Sequence Changes in a Minibinder Against a Dabb Family Protein

The target is a Dabb family protein from the Terrabacteria group, and the binder is a designed miniprotein of 70 residues.

Target sequence: MLKHIVLFKFKEETSQERIQEARIKAQQLLYLDLIYEGDVYLNSPEANPSNYDLCLNFVFQSMDELNQYQVHPEHMALKESLMEYIDKRACIDYELSAD

Starting binder sequence, the first current lead: SEREEIEKLIETIEVDVKNLILLIEVIKRAIEKGKPAEYIIKEIEEAIETLKKIVKNLVELSEKIVEASQ

Predicted starting complex, target first:
């Protein structure tokens, strides 16, 4: 299985409502059959505001499912909707233990 | 400025209305996937809080329109 973790930092002027929009759109993606399991997290309101704002934590059965996800229309729609507001993006894809 | 405040308030309401619609879709998908009731209820509660924000901001908008007309 493959873990896909993405972090987003939004531009300083980005409203809380826009950040919630991003969270909710990412939550909608969780229900794609391509995603084995996962969740979406916001930086804690009590945490350091210089941290990343949004975390996508998805598991795929294989690299093939991850590659299909990346070109999926809903993923591309999310990516397009976020482009205006994103300051930084970080990503890691790593293998979960075999079997 | 009052005009800038009114414009920003309208934008906030517009985004929250969009977010409410998006949350309804999340709830539909969660039900279809057979998610636990507590998971689905948490999303419903978030939709209720979004609706409360919309109502509060619409009231504030009406007050600002009246103030601006005086």
């Amino acid at each position: 299985m493959l873990k896909h973790i993405v972090l987003f930092k939004f531009k300083e002027e980005t409203s809380q409502e826009r950040i919630q929009e991003a969270r909710i759109k990412a939550q909608q993606l969780l229900y794609l059959d391509l995603i084995y399991e996962g969740d979406v997290y916001l930086n804690s309101p009590e945490a350091n505001p210089s941290n990343y704002d949004l975390c996508l934590n998805f598991v795929f059965q294989s690299m093939d499912e991850l590659n299909q996800y990346q070109v999926h229309p809903e993923h591309m729609a999310l990516k397009e909707s976020l482009m205006e507001y994103i300051d930084k993006r970080a990503c890691i894809d790593y293998e979960l233990s075999a079997d | 400025s009052e005009r800038e405040e009114i414009e920003k308030l309208i934008e906030t309401i517009e985004v929250d209305v969009k977010n409410l619609i998006l949350l309804i879709e999340v709830i539909k998908r969660a039900i279809e996937k057979g998610k636990p009731a507590e998971y689905i209820i948490k999303e419903i509660e978030e939709a209720i809080e979004t609706l409360k924000k919309i109502v509060k901001n619409l009231v504030e908008l009406s007050e600002k329109i009246v103030e601006a007309s005086q």

Nothing here was measured: the structures are predicted, and the effect of each sequence change is inferred from how a structure prediction model scores the interface.

The first mutant carries two mutations in the binder's helix 1, K to R at position 18 and R to Y at position 29. Predicted binding is reduced, so the starting design remains the current lead. R18 keeps the salt bridge that K18 makes with target E21. At position 29, R hydrogen-bonds to the backbone of target Q28, packs against Y31 and forms a salt bridge with E74, whereas Y keeps only the packing on Y31. The lost charge at 29 may explain the drop, though the two mutations are not separated.

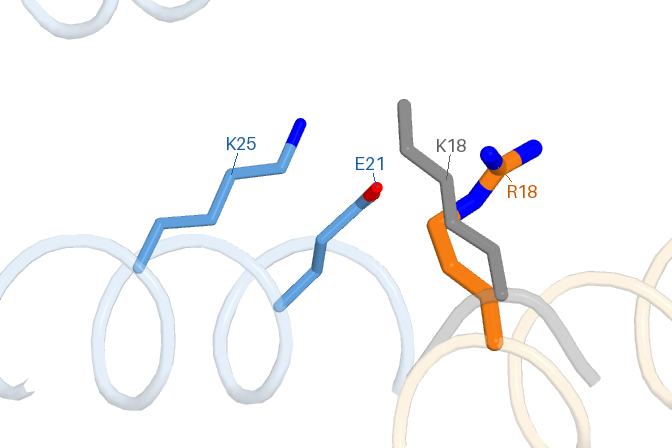
K to R at binder position 18, with the old side chain in gray, the new one in orange and target residues E21 and K25 in blue. These views use one predicted model apiece and draw its polar contacts as dashes; the text follows the consensus of the predictions, so the two can differ.

The next mutant combines N to Y at position 19 with L to N at position 22, both in helix 1. Predicted binding is greatly reduced, and the current lead stays. N19 hydrogen-bonds to the backbone of target E17 and packs against E21 and I24, while L22 packs on K25 and its own backbone hydrogen-bonds to Q28. The mutant's complex is not modelled with confidence, so its new contacts can't be read. A likely problem is size at 19, where Y is much bulkier than N, and polarity at 22, where N gives up a greasy side chain.

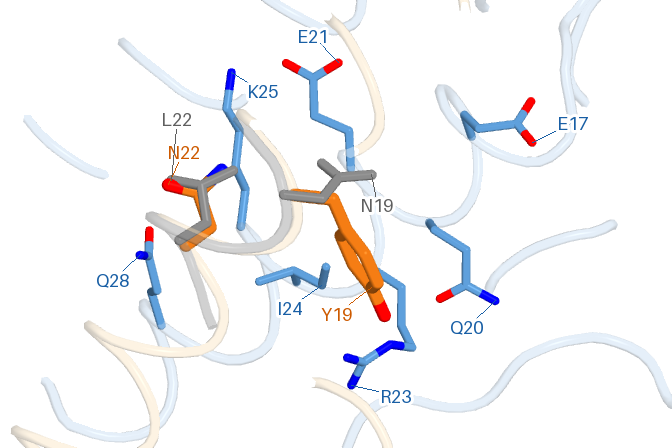
N to Y at position 19 and L to N at position 22, laid onto the earlier design's pose near target residues E17, E21, I24, K25 and Q28.

Another helix 1 pair follows: L to I at position 23 and, again, R to Y at position 29. Predicted binding is reduced, and the starting design is kept. L23 packs on target I24, and I is just as greasy but differently shaped. R29 has the contacts with Q28, Y31 and E74 described above, and Y cannot replace its positive charge. The predicted complex is too uncertain to show which change matters more.

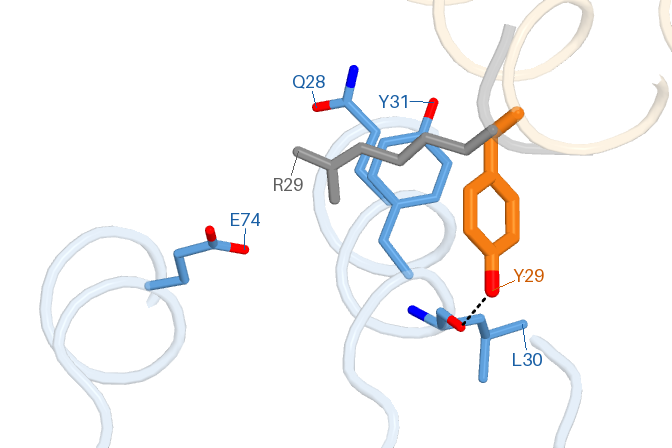
R to Y at position 29, near target residues Q28, L30, Y31 and E74.

Next come L to F at position 22 in helix 1 and E to F at position 43 in helix 2. Predicted binding is greatly reduced, and the current lead is unchanged. L22 packs on target K25, and E43 forms a salt bridge with target R23. F at 43 has no charge to offer R23, and F at 22 is larger than the L it replaces; either could hurt. With no trustworthy model of the mutant complex, the blame can't be divided.

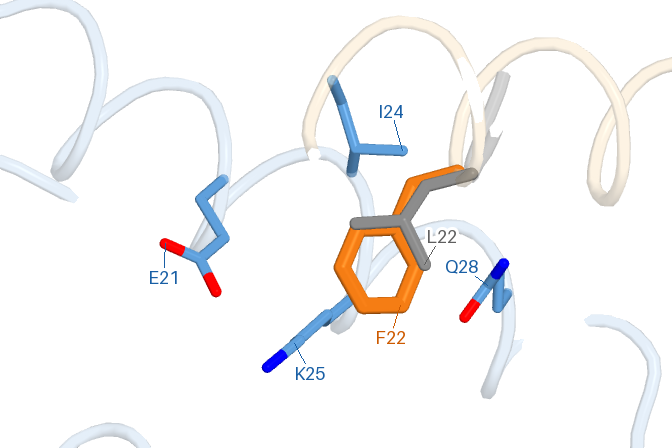
L to F at position 22, laid onto the earlier design's pose near target residues E21, I24, K25 and Q28.

The following mutant changes the end of helix 1 and the loop after it, with K to Y at position 33 and K to I at position 35. Predicted binding is greatly reduced, so neither mutation is carried forward. K33 packs on target Y31 and forms a salt bridge with D33, while K35 packs on Y31. The mutant's placement is uncertain, but both replacements remove a positive charge, and at 33 that charge directly faces an acidic target residue. This loss is a plausible cause.

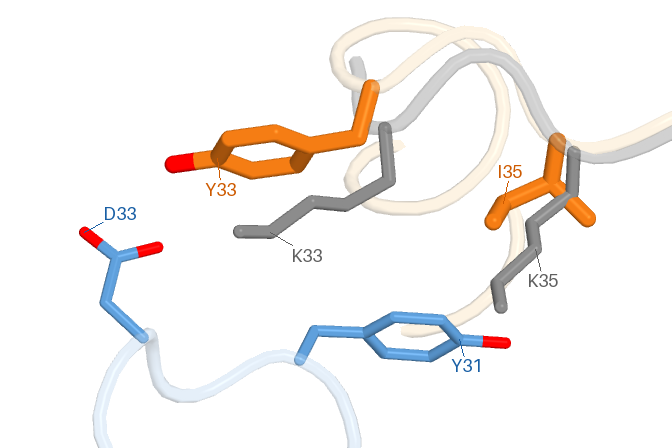
K to Y at position 33 and K to I at position 35, laid onto the earlier design's pose near target residues Y31 and D33.

Three helix 1 mutations now come together: V to I at position 15, V to L at position 26 and R to Y at position 29. Predicted binding is greatly improved, and this mutant becomes the current lead, carrying all three forward. I15 packs on target E17 and R18, just as V15 does. L26 keeps the packing of V26 on Q27 and Q28 and adds I24 and Y31. Y29 gives up the salt bridge with E74 but packs on Q28 and Y31. Binder E25 gains a hydrogen bond to Q28, while Y39 loses one to Q27 and E43 loses its salt bridge with R23. The broader greasy contact around 26 probably helps, but no mutant isolates it. R to Y at 29 appears in two weaker mutants above, so its value may depend on its neighbors.

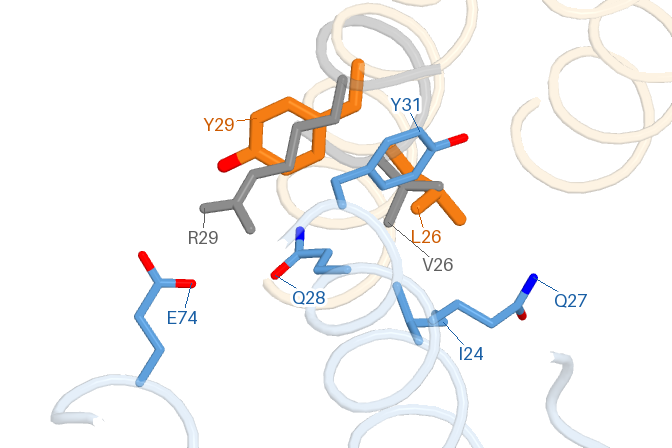
V to L at position 26 and R to Y at position 29, near target residues I24, Q27, Q28, Y31 and E74.

From this new lead, one mutant takes A to F at position 30, late in helix 1, and K to H at position 53 in helix 2. Predicted binding is reduced, and the lead stays. A30 makes only slight contact with target Y31, whereas F30 packs on Q27. L26 meanwhile loses its packing on Q28 and Y31, perhaps because the bulky F disturbs its surroundings. K53 forms a salt bridge with E17; H53 only packs there, being less reliably charged. A regained salt bridge between E43 and target R23 does not make up the difference.

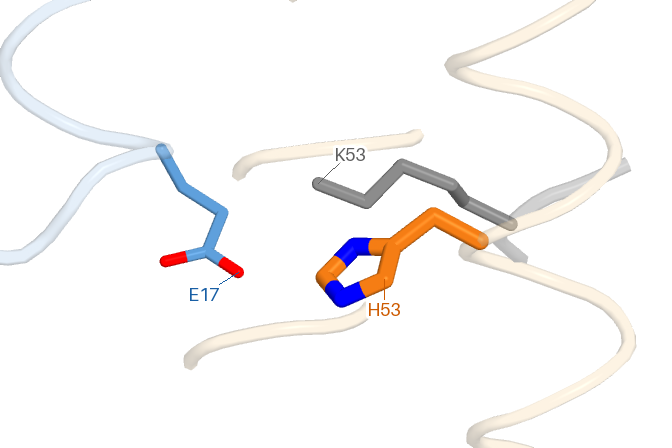
K to H at position 53, near target residue E17.

Two greasy positions in helix 1 change next, L to F at position 23 and L to E at position 26. Predicted binding is greatly reduced, and the current lead holds. L23 packs on target I24, and L26 packs on I24, Q27, Q28 and Y31. The mutant has no dependable predicted pose. The likeliest difficulty is the charged E at 26, which replaces a greasy side chain beside I24 and Y31, though the larger F at 23 may also contribute.

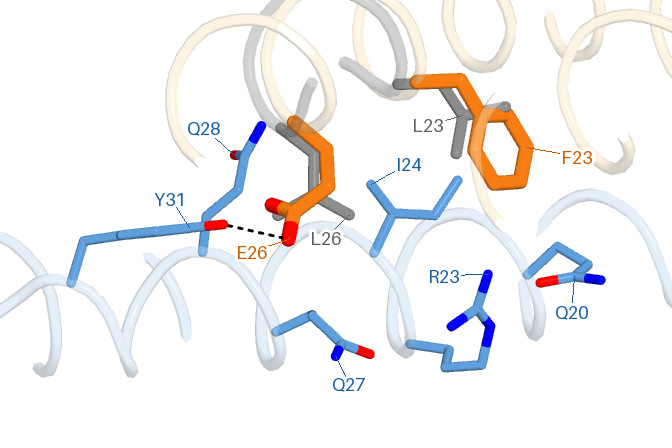
L to F at position 23 and L to E at position 26, near target residues Q20, R23, I24, Q27, Q28 and Y31.

The next pair is E to N at position 11, early in helix 1, and Y to F at position 39 in helix 2. Predicted binding is reduced, and both mutations are dropped. E11 forms a salt bridge with target R18, while uncharged N11 finds no lasting partner. Y39 only grazes Q27 and Y31, and F39 packs on Q27. Elsewhere E43 and E46 gain contacts with R23 and Q20, but E25 loses its bond to Q28 and K33 its salt bridge with D33. Lost charge pairing is a reasonable explanation, with the share of each mutation unknown.

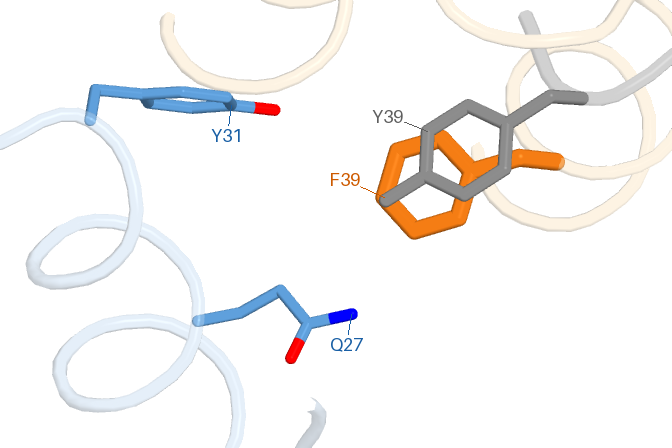
Y to F at position 39, near target residues Q27 and Y31.

N to T at position 19 is then paired with L to D at position 26. Predicted binding is greatly reduced, and the lead is retained. T19 loses the hydrogen bond to the backbone of target E17 and has only faint contact with E21 and I24. D26 hydrogen-bonds to Q28 and Y31 but gives up the greasy packing of L26. Those new polar bonds apparently do not repay what the two positions lose.

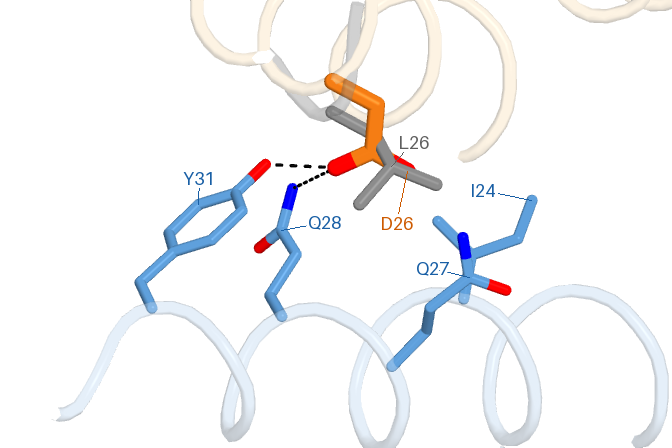
L to D at position 26, near target residues I24, Q27, Q28 and Y31.

K to R at position 18 returns, this time with T to V at position 50 in helix 2. Predicted binding is improved, and the mutant becomes the current lead with both mutations. R18 of the binder keeps the salt bridge with target E21, loses the packing on it, and now lies near the target's own R18, a like charge. Position 50 has no steady target contact before or after. The contacts do not clearly account for the gain, and the two mutations are not separated.

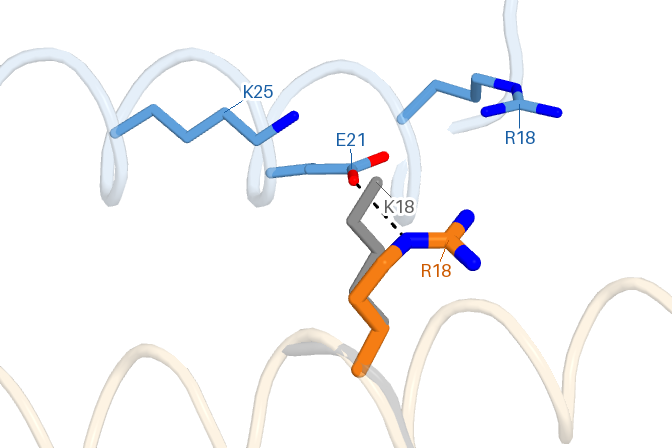
K to R at position 18, near target residues R18, E21 and K25.

On this lead, E to D at position 25 joins A to S at position 30, both in helix 1. Predicted binding is reduced, and the lead does not change. E25 hydrogen-bonds to target Q28, but D25, with the same charge on a shorter side chain, hardly reaches it. S30 gains a hydrogen bond to Y31 where A30 has only slight contact. The shorter reach at 25 may outweigh that gain.

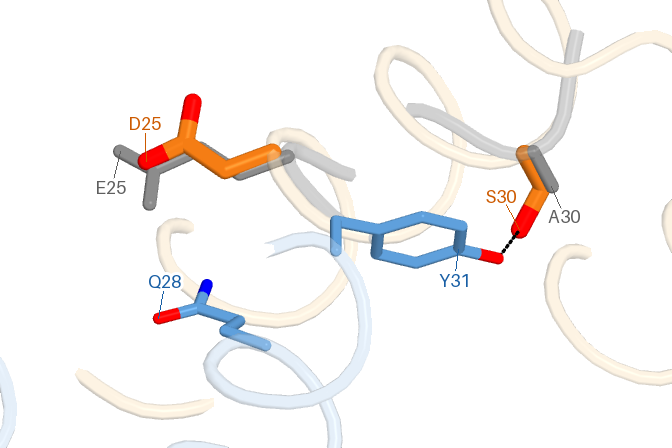
E to D at position 25 and A to S at position 30, near target residues Q28 and Y31.

Three helix 1 mutations follow: I to K at position 15, L to M at position 23 and A to G at position 30. Predicted binding is greatly reduced, and none is kept. I15 packs on target E17 and R18, L23 packs on I24, and A30 lightly touches Y31. The mutant's pose is unreliable. K15 would bring a positive charge close to target R18, a probable drawback, while G30 may loosen the helix.

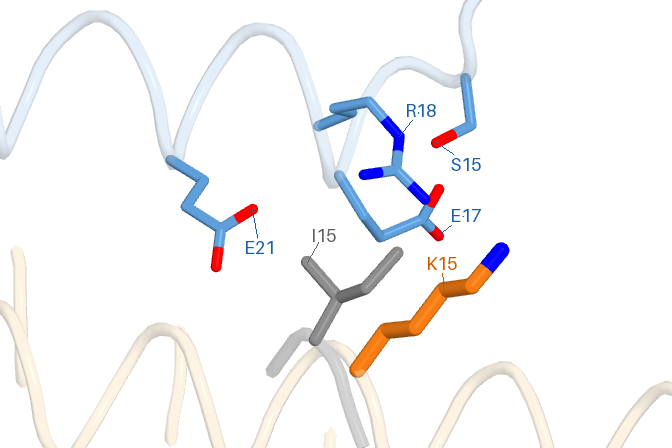
I to K at position 15, near target residues S15, E17, R18 and E21.

Another triple changes I to A at position 15, R to N at position 18 and L to A at position 23. Predicted binding is greatly reduced, leaving the lead in place. The two A residues are much smaller than the I and L that pack on E17, R18 and I24 of the target, and N18 lacks the charge that pairs with E21. Less greasy surface and a missing charge together offer a sensible explanation, even without a confident pose.

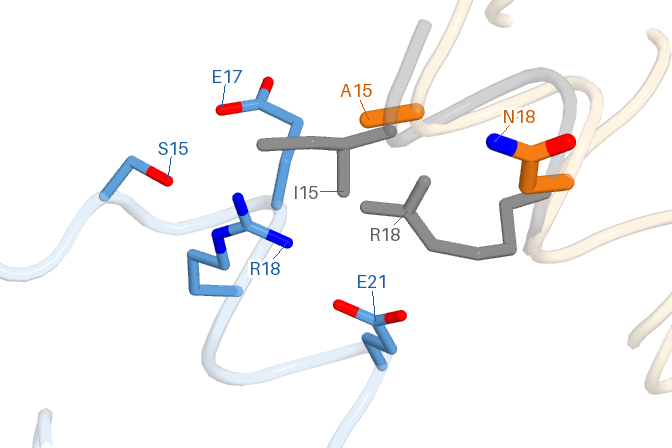
I to A at position 15 and R to N at position 18, near target residues S15, E17, R18 and E21.

L to T at position 26 is combined with K to E at position 33. Predicted binding is reduced, and the lead stands. T26 keeps a hydrogen bond to target Q28 but loses the wide packing of L26. E33 still packs on Y31, but it cannot form the salt bridge that K33 makes with D33, since both are now acidic. Both losses plausibly count.

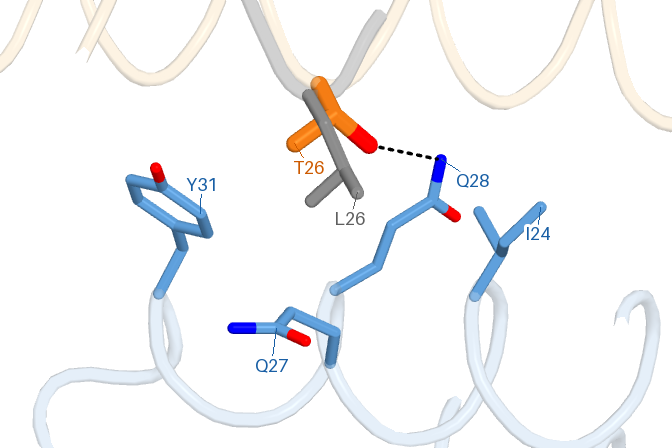
L to T at position 26, near target residues I24, Q27, Q28 and Y31.

The next mutant has E to G at position 11, A to S at position 30 and K to E at position 33. Predicted binding is reduced, and the lead is not replaced. G11 has no side chain to pair with target R18, and E33 again loses the salt bridge with D33. S30 gains a hydrogen bond to Y31. The two missing salt bridges are the likely reason, though their separate costs are unknown.

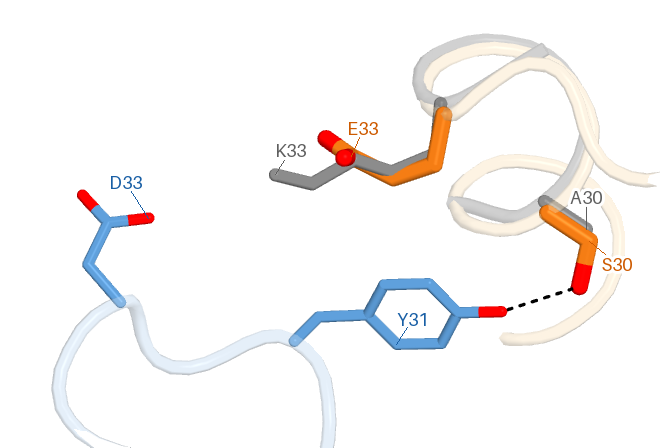
A to S at position 30 and K to E at position 33, near target residues Y31 and D33.

The overall best is therefore the mutant that added R18 and V50 to I15, L26 and Y29, with predicted binding greatly improved over the starting design.

Final binder sequence: SEREEIEKLIETIEIDVRNLILLIELIKYAIEKGKPAEYIIKEIEEAIEVLKKIVKNLVELSEKIVEASQ

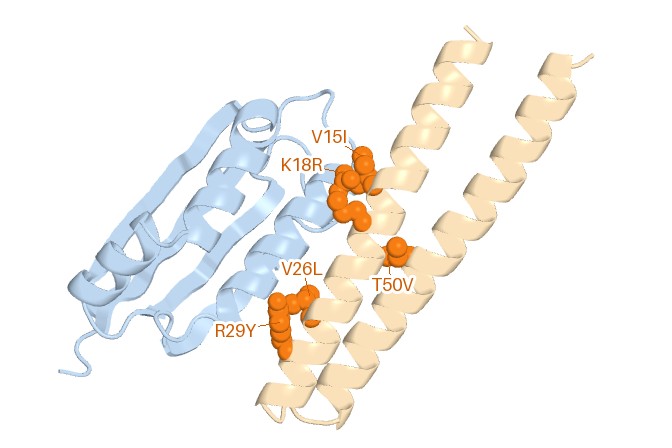
The whole final complex, with the target in pale blue, the binder in pale orange and the side chains that differ from the start as orange spheres.

The predictions favor a helix 1 that lays greasy side chains along the target and surrounds them with matched charges. Positions 15, 22, 23 and 26 carry the greasy part: I at 15 and L at the other three. Every polar, charged or resized replacement tried from the lead at these positions comes with weaker predicted binding, though always alongside another mutation. Position 29 favors Y in the company of I15 and L26, but not in the two earlier pairs.

Around them, the predictions favor E at 11 facing target R18, a positive charge at 18 facing E21, and K at 33 facing D33. K at 53, facing E17, also appears useful. N at 19 suits the backbone of E17, E at 25 reaches Q28 where D hardly does, and position 30 is best left as A, since F, S and G all occur in weaker mutants. What to avoid is acid near D33, positive charge at 15, polar or acidic side chains at 26, and bulk at 19. Because nearly all of these mutations were tested in groups, each lesson is a lead to test singly, not a settled rule.